Interviewer: The target is carbonic anhydrase from Candidatus Uhrbacteria: MLLNNQKNAHHCEALVVHCIDFRFHEAIRDFLKNELVIKSYDLLTIPGAAKHLTAAGSASRREGLLEDMGVSLRLHAPKKIILINHADCGAYGGASAFASVEEERKNHEAALKEAAEVLQQNFSGITVKLYYADLADKNITLSPIQ

The starting minibinder is: RSASDVDYVEFSSDPRGYYINYFDENDEQFAKARVTEEEYEAAQAFMVAADEPDDSAAAGLLYEEFYLQ

The predicted pose of the binder on its target:
Amino acid sequence: MLLNNQKNAHHCEALVVHCIDFRFHEAIRDFLKNELVIKSYDLLTIPGAAKHLTAAGSASRREGLLEDMGVSLRLHAPKKIILINHADCGAYGGASAFASVEEERKNHEAALKEAAEVLQQNFSGITVKLYYADLADKNITLSPIQ
Amino acid sequence: RSASDVDYVEFSSDPRGYYINYFDENDEQFAKARVTEEEYEAAQAFMVAADEPDDSAAAGLLYEEFYLQ
């Protein structure tokens, strides 16, 4: 058997979770490749991304998402989870559900931080990196969340 | 800190410039270098082309080239 280079054959660098919103796929892919230099990742998309890992989400979708994330962690052993929310997300009611861009951003930051705590409770020792994809006119900018 | 302390890099930009951000094995940023747009693009291409297990060595080379000089 020729498995000389197989020690990373079933491992990836990250598990990425983000929303289904078509407007952000290319920007997120480019960000992961060019800014974060992530060369291999599992990808899970779910409407609302972090939402279902918070109290505002659906309990059944949370259970399913955690189960699916667990499959990635067990099979491919990514060292980190990258969780990305985005501006004008329909699962949060869109940008119009907030009084301002600042209020919307703060709401997504809070959701991301709450979700990170849930992930760390469910997957001990995992590094969770959080990002927010802002949309201004036609420009998408991804920013880290502390 | 030395090149051997670099575990990985991340790239960022803002209206003021282009940056290479240096992280250790604990995911802690310990250095940031402001570079020209041309240097940024070259460093990105270099890191994107690098394969594991060479990623940390490649990141260390960027540290020597763009931070320590």

How does it sit?

Designer: All structures and binding effects here are predicted, not measured. On the binder's first strand, Phe11 forms a backbone-to-backbone hydrogen bond with target Glu35 and rests against target Glu35 and Val37. Binder Glu10 lies against target Leu36 and makes a salt bridge with target Lys129, which also hydrogen-bonds to binder Tyr8. The binder's first helix covers target Lys33, Asn34 and Val37, while binder Glu52 and Asp55 sit near target Glu13.

Interviewer: The first step gives the binder lysine in place of Phe11 and arginine in place of Glu52. What happens?

Designer: The pair is computed to be strongly unfavorable, with no reliable binding pose. Losing the ring against target Val37 may outweigh any relief of repulsion near target Glu13.

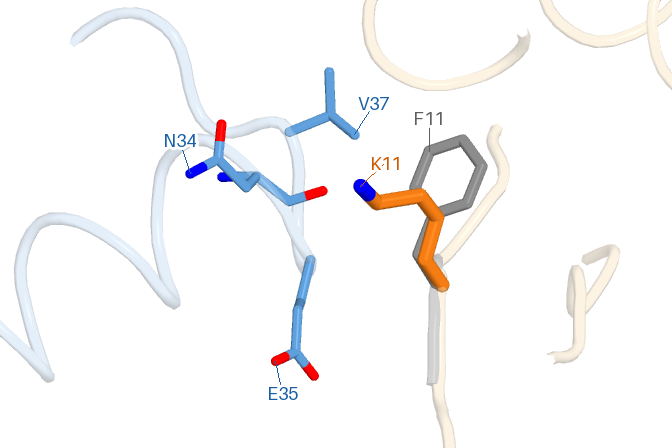
Lysine (orange) in place of Phe11 (gray), overlaid on the parent pose, with target Asn34, Glu35 and Val37 (blue). Here and below, any dashes link polar atoms that lie close in one sampled model; the description keeps to bonds found in a majority of the models.

Interviewer: What about methionine in place of Glu10, and asparagine in place of both Phe11 and Tyr40?

Designer: That is computed to be very unfavorable. Methionine cannot keep the salt bridge to target Lys129, and asparagine offers little nonpolar surface, which may explain why no clear pose emerges.

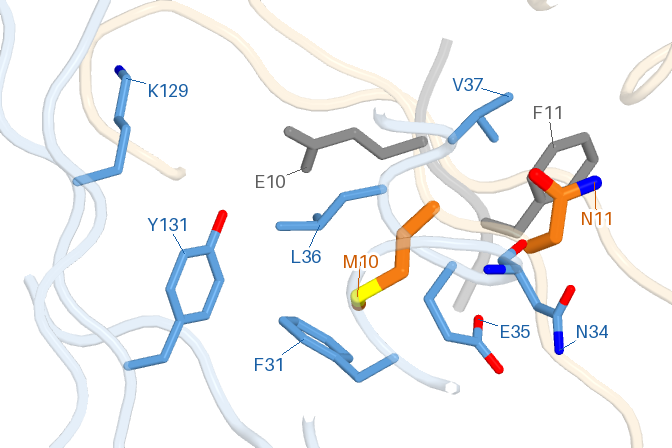
Binder Met10 and Asn11, with target Glu35, Leu36, Val37 and Lys129.

Interviewer: And lysine in place of Phe11, tyrosine in place of Met47 and aspartate in place of Ala49?

Designer: This step is computed to be unfavorable by a wide margin. Binder Phe11 and Met47 both lean on target Val37, so replacing them together plausibly disrupts a small hydrophobic cluster.

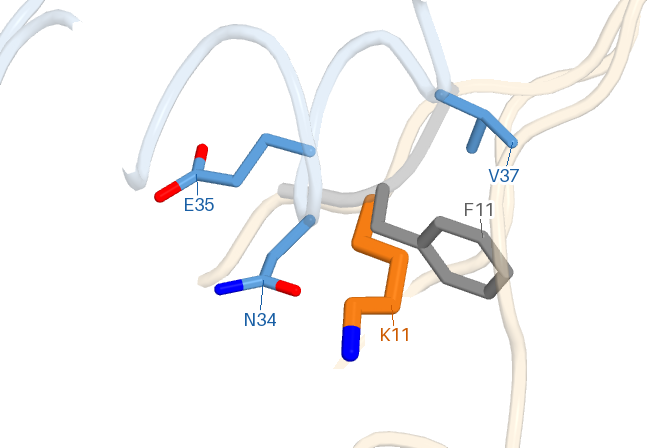
Binder Lys11 overlaid on the parent pose, with target Asn34, Glu35 and Val37.

Interviewer: How about tryptophan in place of Val9 and tyrosine in place of Val48?

Designer: Together they are computed to be highly unfavorable. Binder Val9 only grazes target Leu36 and Val37, while binder Val48 meets target Lys33. Large rings may not fit, but the variant's placement is too uncertain to tell.

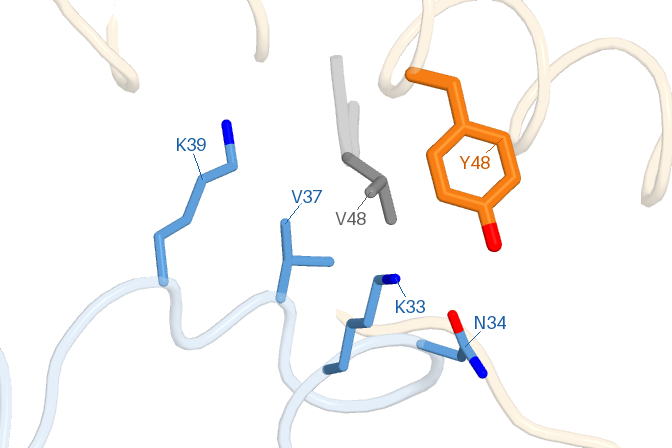
Binder Tyr48 overlaid on the parent pose, with target Lys33, Asn34, Val37 and Lys39.

Interviewer: Glutamate in place of Tyr8, valine in place of Phe11 and arginine in place of Tyr40?

Designer: The result is computed to be sharply unfavorable. Glutamate could in principle pair with target Lys129, but it is shorter than the tyrosine bonded there, and valine offers less packing surface than phenylalanine.

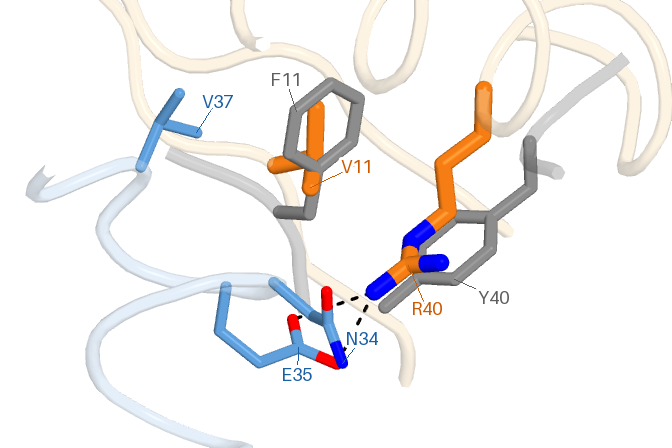
Binder Val11 and Arg40, with target Asn34, Glu35 and Val37.

Interviewer: What follows from proline in place of Tyr40 and asparagine in place of Asp51?

Designer: These are computed to be very unfavorable. The original residues only brush target Glu35 and Lys39, respectively, so contacts explain little. Proline, lacking a backbone amide hydrogen, may disturb the binder's first helix.

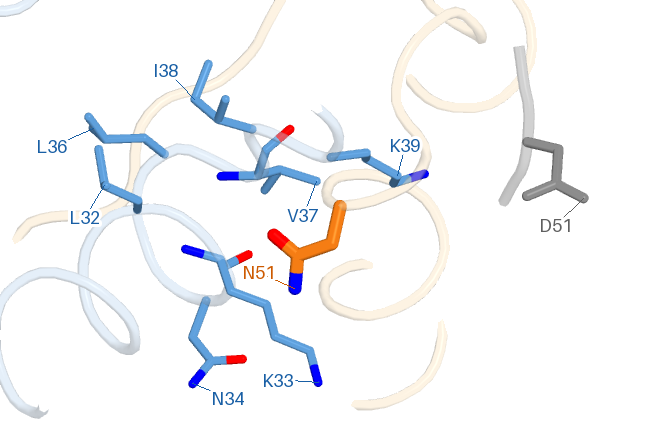
Binder Asn51 overlaid on the parent pose, with target residues including Lys33, Val37 and Lys39.

Interviewer: And aspartate in place of Glu10 with arginine in place of Met47?

Designer: That combination is computed to be strongly unfavorable. Aspartate keeps the charge but may fall short of target Lys129, while arginine brings positive charge where methionine touches target Val37 and bonds through its backbone to target Lys39.

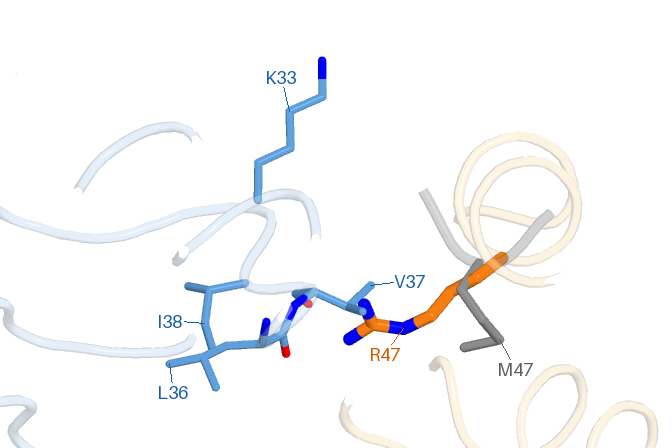
Binder Arg47 overlaid on the parent pose, with target Lys33, Leu36, Val37 and Ile38.

Interviewer: Tryptophan in place of Tyr8 and arginine in place of Phe11?

Designer: By a large margin, this is computed to be unfavorable. Removing both the hydroxyl available to target Lys129 and the ring against target Val37 probably undermines the strand's contacts.

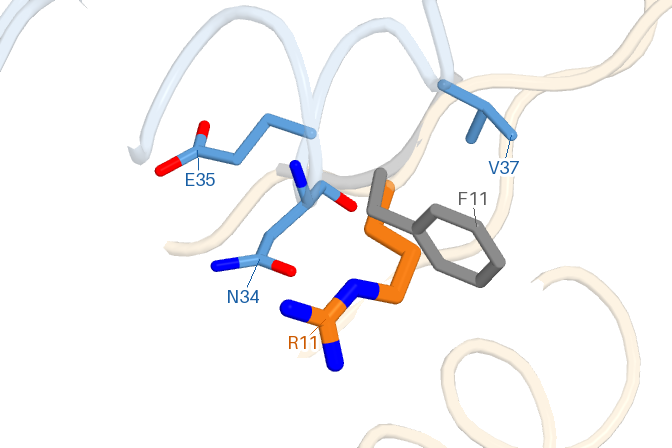
Binder Arg11 overlaid on the parent pose, with target Asn34, Glu35 and Val37.

Interviewer: What of isoleucine in place of Glu10, methionine in place of Phe11 and phenylalanine in place of Met47?

Designer: The trio is computed to be highly unfavorable. All are hydrophobic, but that apparently cannot compensate for losing the charge paired with target Lys129 and reshaping the packing around target Val37.

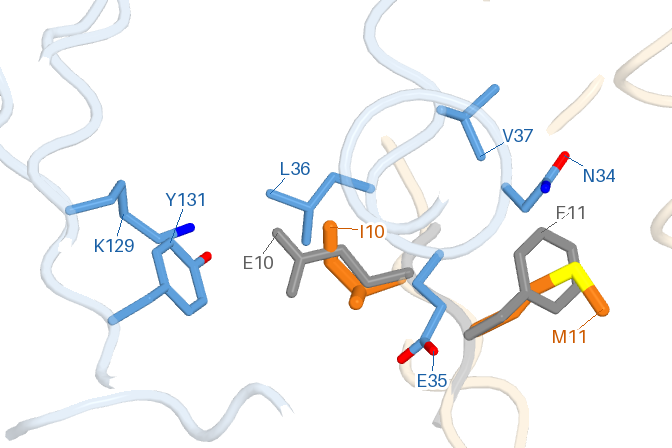
Binder Ile10 and Met11 overlaid on the parent pose, with target Leu36, Val37 and Lys129.

Interviewer: Tyrosine in place of Val9 and methionine in place of Glu10?

Designer: This too is computed to be very unfavorable. Although binder Phe11 remains, no dependable pose appears. The missing salt bridge to target Lys129 is one suspect, and the added bulk next door is another.

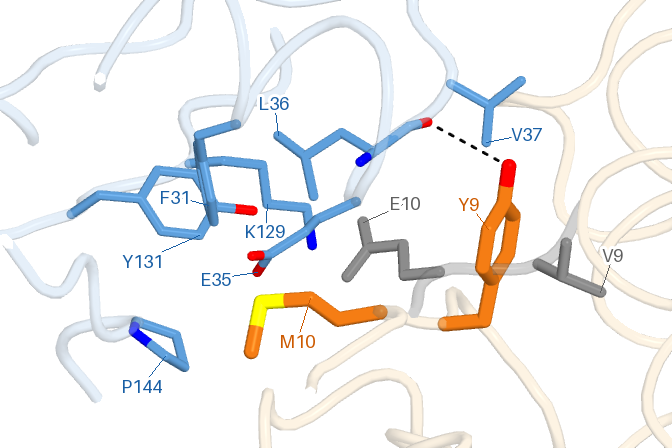
Binder Tyr9 and Met10, with target Leu36, Val37, Lys129 and Tyr131.

Interviewer: How do methionine in place of Phe11, asparagine in place of Ser12 and phenylalanine in place of Asp55 fare?

Designer: They are computed to be strongly unfavorable, so the starting design remains the parent sequence. Removing binder Asp55 takes an acid away from target Glu13 but sacrifices a salt bridge with target Lys39. The strand mutations beside target Glu35 may also contribute.

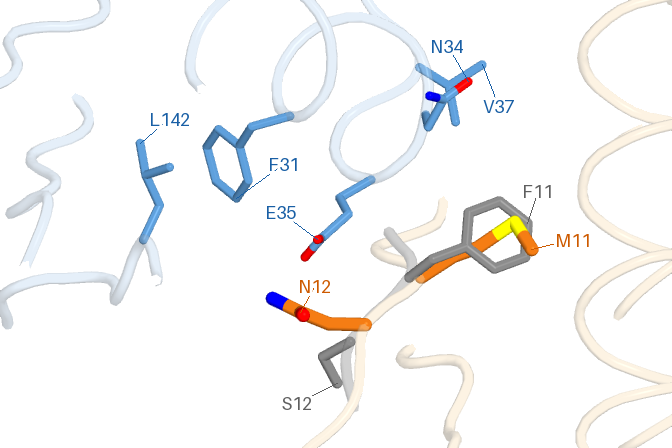
Binder Met11 and Asn12 overlaid on the parent pose, with target Asn34, Glu35 and Val37.

Interviewer: And glutamate in place of Ala49, leucine in place of Ala50 and phenylalanine in place of Tyr67?

Designer: This set is computed to be favorable, and all three enter the parent sequence. Leucine keeps alanine's backbone hydrogen bond to target Lys39, while binder Glu49 and Phe67 make no lasting target contact. Binder Glu52 and Asp55 no longer sit close to target Glu13, suggesting less repulsion, though no single mutation can be credited.

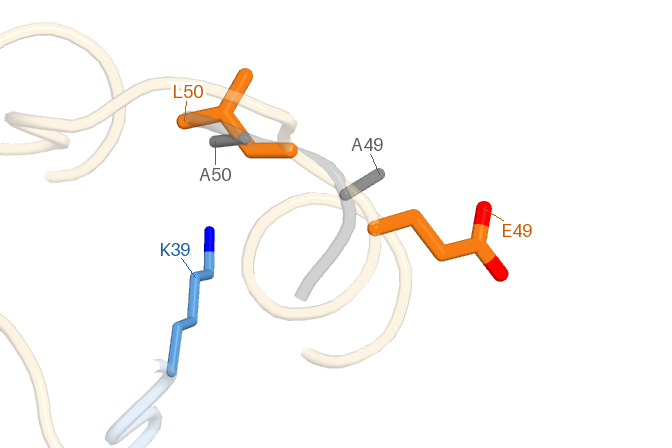
Binder Glu49 and Leu50, with target Lys39.

Interviewer: Alanine in place of Asp7, valine in place of Gln44 and arginine in place of Val48?

Designer: Against the new parent sequence, that is computed to be very unfavorable. Valine's side chain cannot reproduce glutamine's hydrogen bond to the backbone of target Asn34, and arginine may repel target Lys33.

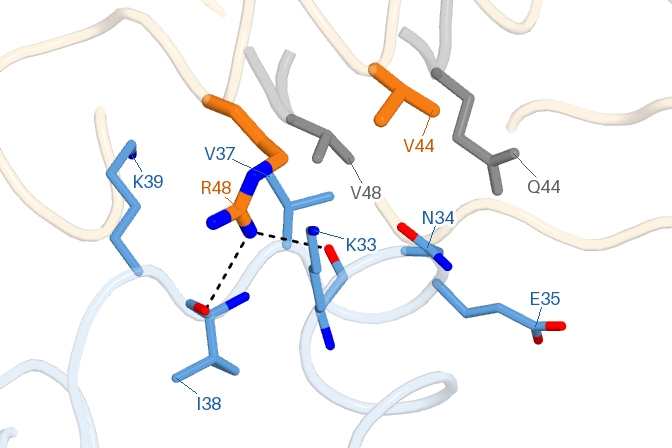
Binder Val44 and Arg48, with target Lys33, Asn34, Val37 and Lys39.

Interviewer: What about methionine in place of Phe23, and glutamate in place of both Asp27 and Met47?

Designer: The step is computed to be sharply unfavorable. In the parent sequence, binder Asp27 bonds to target Thr127 and Lys80, and a longer acid may spoil that geometry. Glutamate also seems a poor substitute for methionine against target Val37.

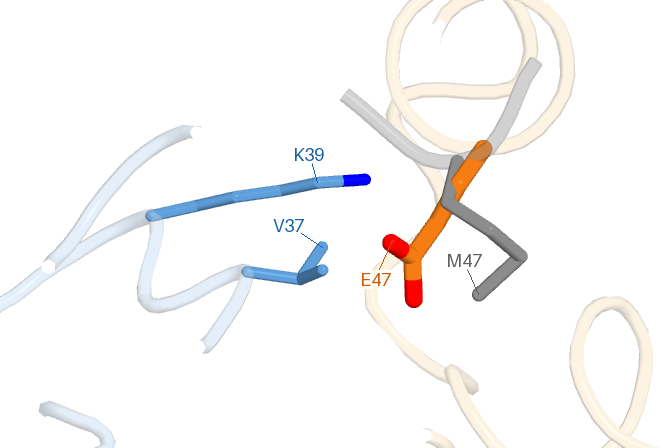
Binder Glu47 overlaid on the parent pose, with target Val37 and Lys39.

Interviewer: Methionine in place of Phe11 and glutamate in place of Asp51?

Designer: This is computed to be unfavorable, though less severely. Methionine keeps the backbone bond and packing with target Glu35 but loses target Val37, suggesting the ring matters. Neither acid at binder position 51 makes steady contact. Elsewhere, binder Asp27 loses its bridge to target Lys80, and binder Asp55 again approaches target Glu13.

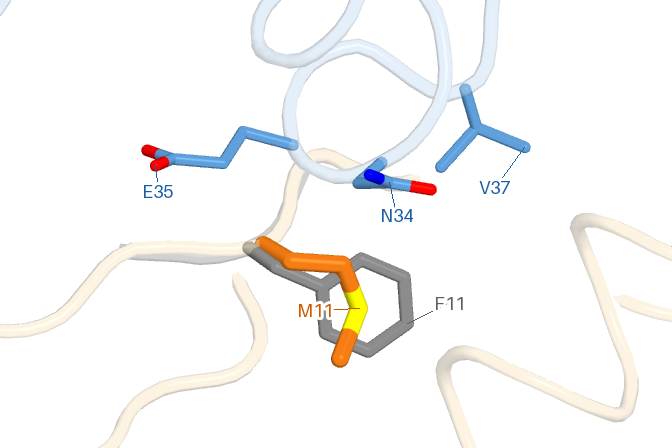
Binder Met11, with target Asn34, Glu35 and Val37.

Interviewer: And arginine in place of both Asp55 and Leu61?

Designer: The pair is computed to be favorable and joins the parent sequence. Where aspartate only skims target Val37 and Lys39, binder Arg55 forms a salt bridge with target Glu13 and lies against target Lys39. Binder Asp51 gains a bridge to that lysine, although binder Met47 and Val48 lose their contacts. Charge pairing is the likely benefit, but binder Arg61, without steady target contact, could contribute indirectly.

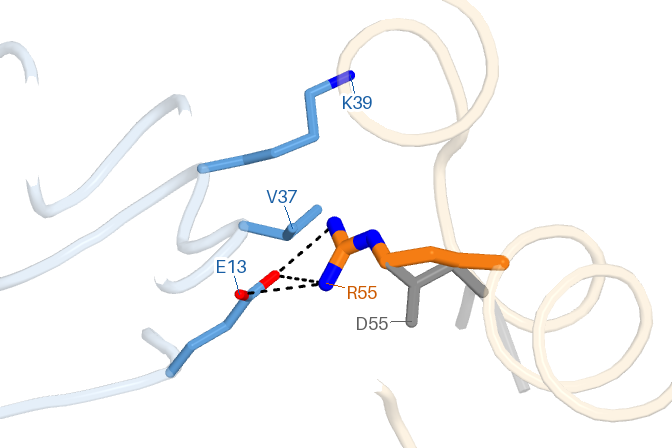
Binder Arg55, with target Glu13, Val37 and Lys39.

Interviewer: Phenylalanine in place of Tyr22 and isoleucine in place of Phe46?

Designer: These are computed to be favorable and are carried forward. Neither position consistently touches the target before or after, so the contacts do not explain the gain.

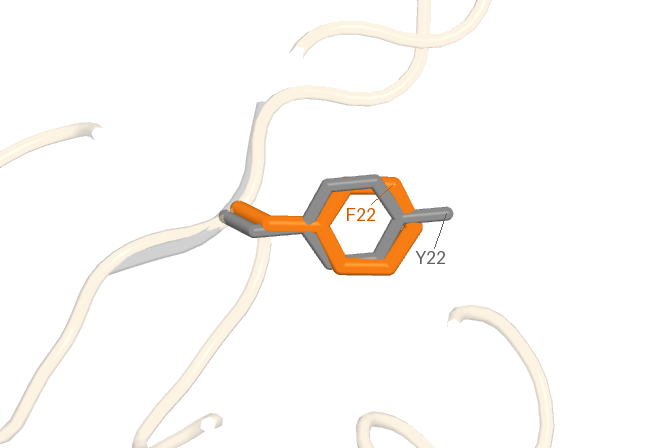
Phenylalanine in place of binder Tyr22, with no target residue near enough to draw.

Interviewer: What about lysine in place of Glu10 and tyrosine in place of Phe11?

Designer: That is computed to be strongly unfavorable, leaving the parent sequence unchanged. Lysine would face target Lys129 with a like charge, and tyrosine's hydroxyl may fit poorly, but there is no trustworthy pose to check.

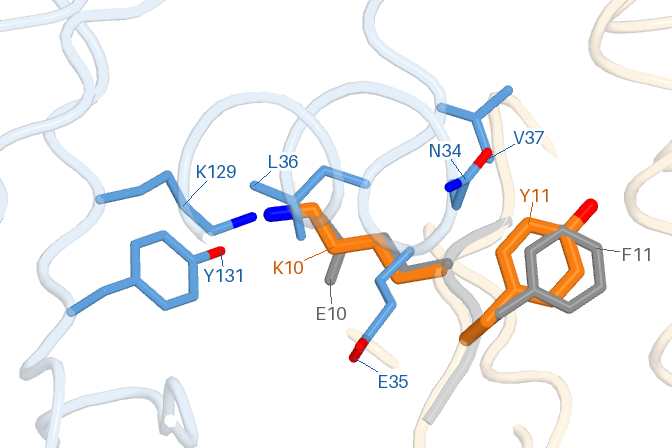
Binder Lys10 and Tyr11 overlaid on the parent pose, with target Glu35, Leu36, Val37 and Lys129.

Interviewer: Which design comes out best?

Designer: The one combining Phe22, Ile46, Glu49, Leu50, Arg55, Arg61 and Phe67. Its interface is confidently predicted, and it is computed to be far more favorable than the start: RSASDVDYVEFSSDPRGYYINFFDENDEQFAKARVTEEEYEAAQAIMVELDEPDRSAAAGRLYEEFFLQ

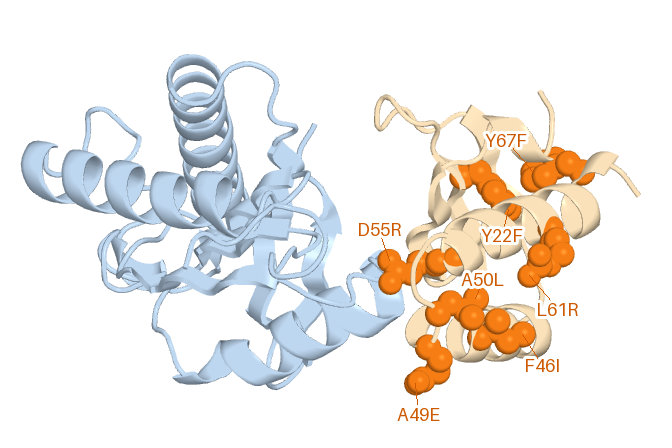
The final complex, with the target pale blue, the binder pale orange and mutated side chains as orange spheres.

Interviewer: So what does this target want from a binder?

Designer: The predictions favor a strand bonded to the backbone of target Glu35, with phenylalanine at binder position 11 covering target Val37, and tyrosine at 8 and glutamate at 10 engaging target Lys129. Around it, they favor aspartate at 27 for target Lys80 and Thr127, and glutamine at 44 for target Asn34. Complementary charges complete the site: arginine at 55 for target Glu13, and aspartate at 51 for target Lys39, which also bonds to the backbone of binder Glu49.

They argue against replacing binder Glu10, Phe11 or Met47, crowding acids near target Glu13, and putting proline at binder position 40 or bulky residues at 48. Every step combines mutations, so these individual preferences remain inferences.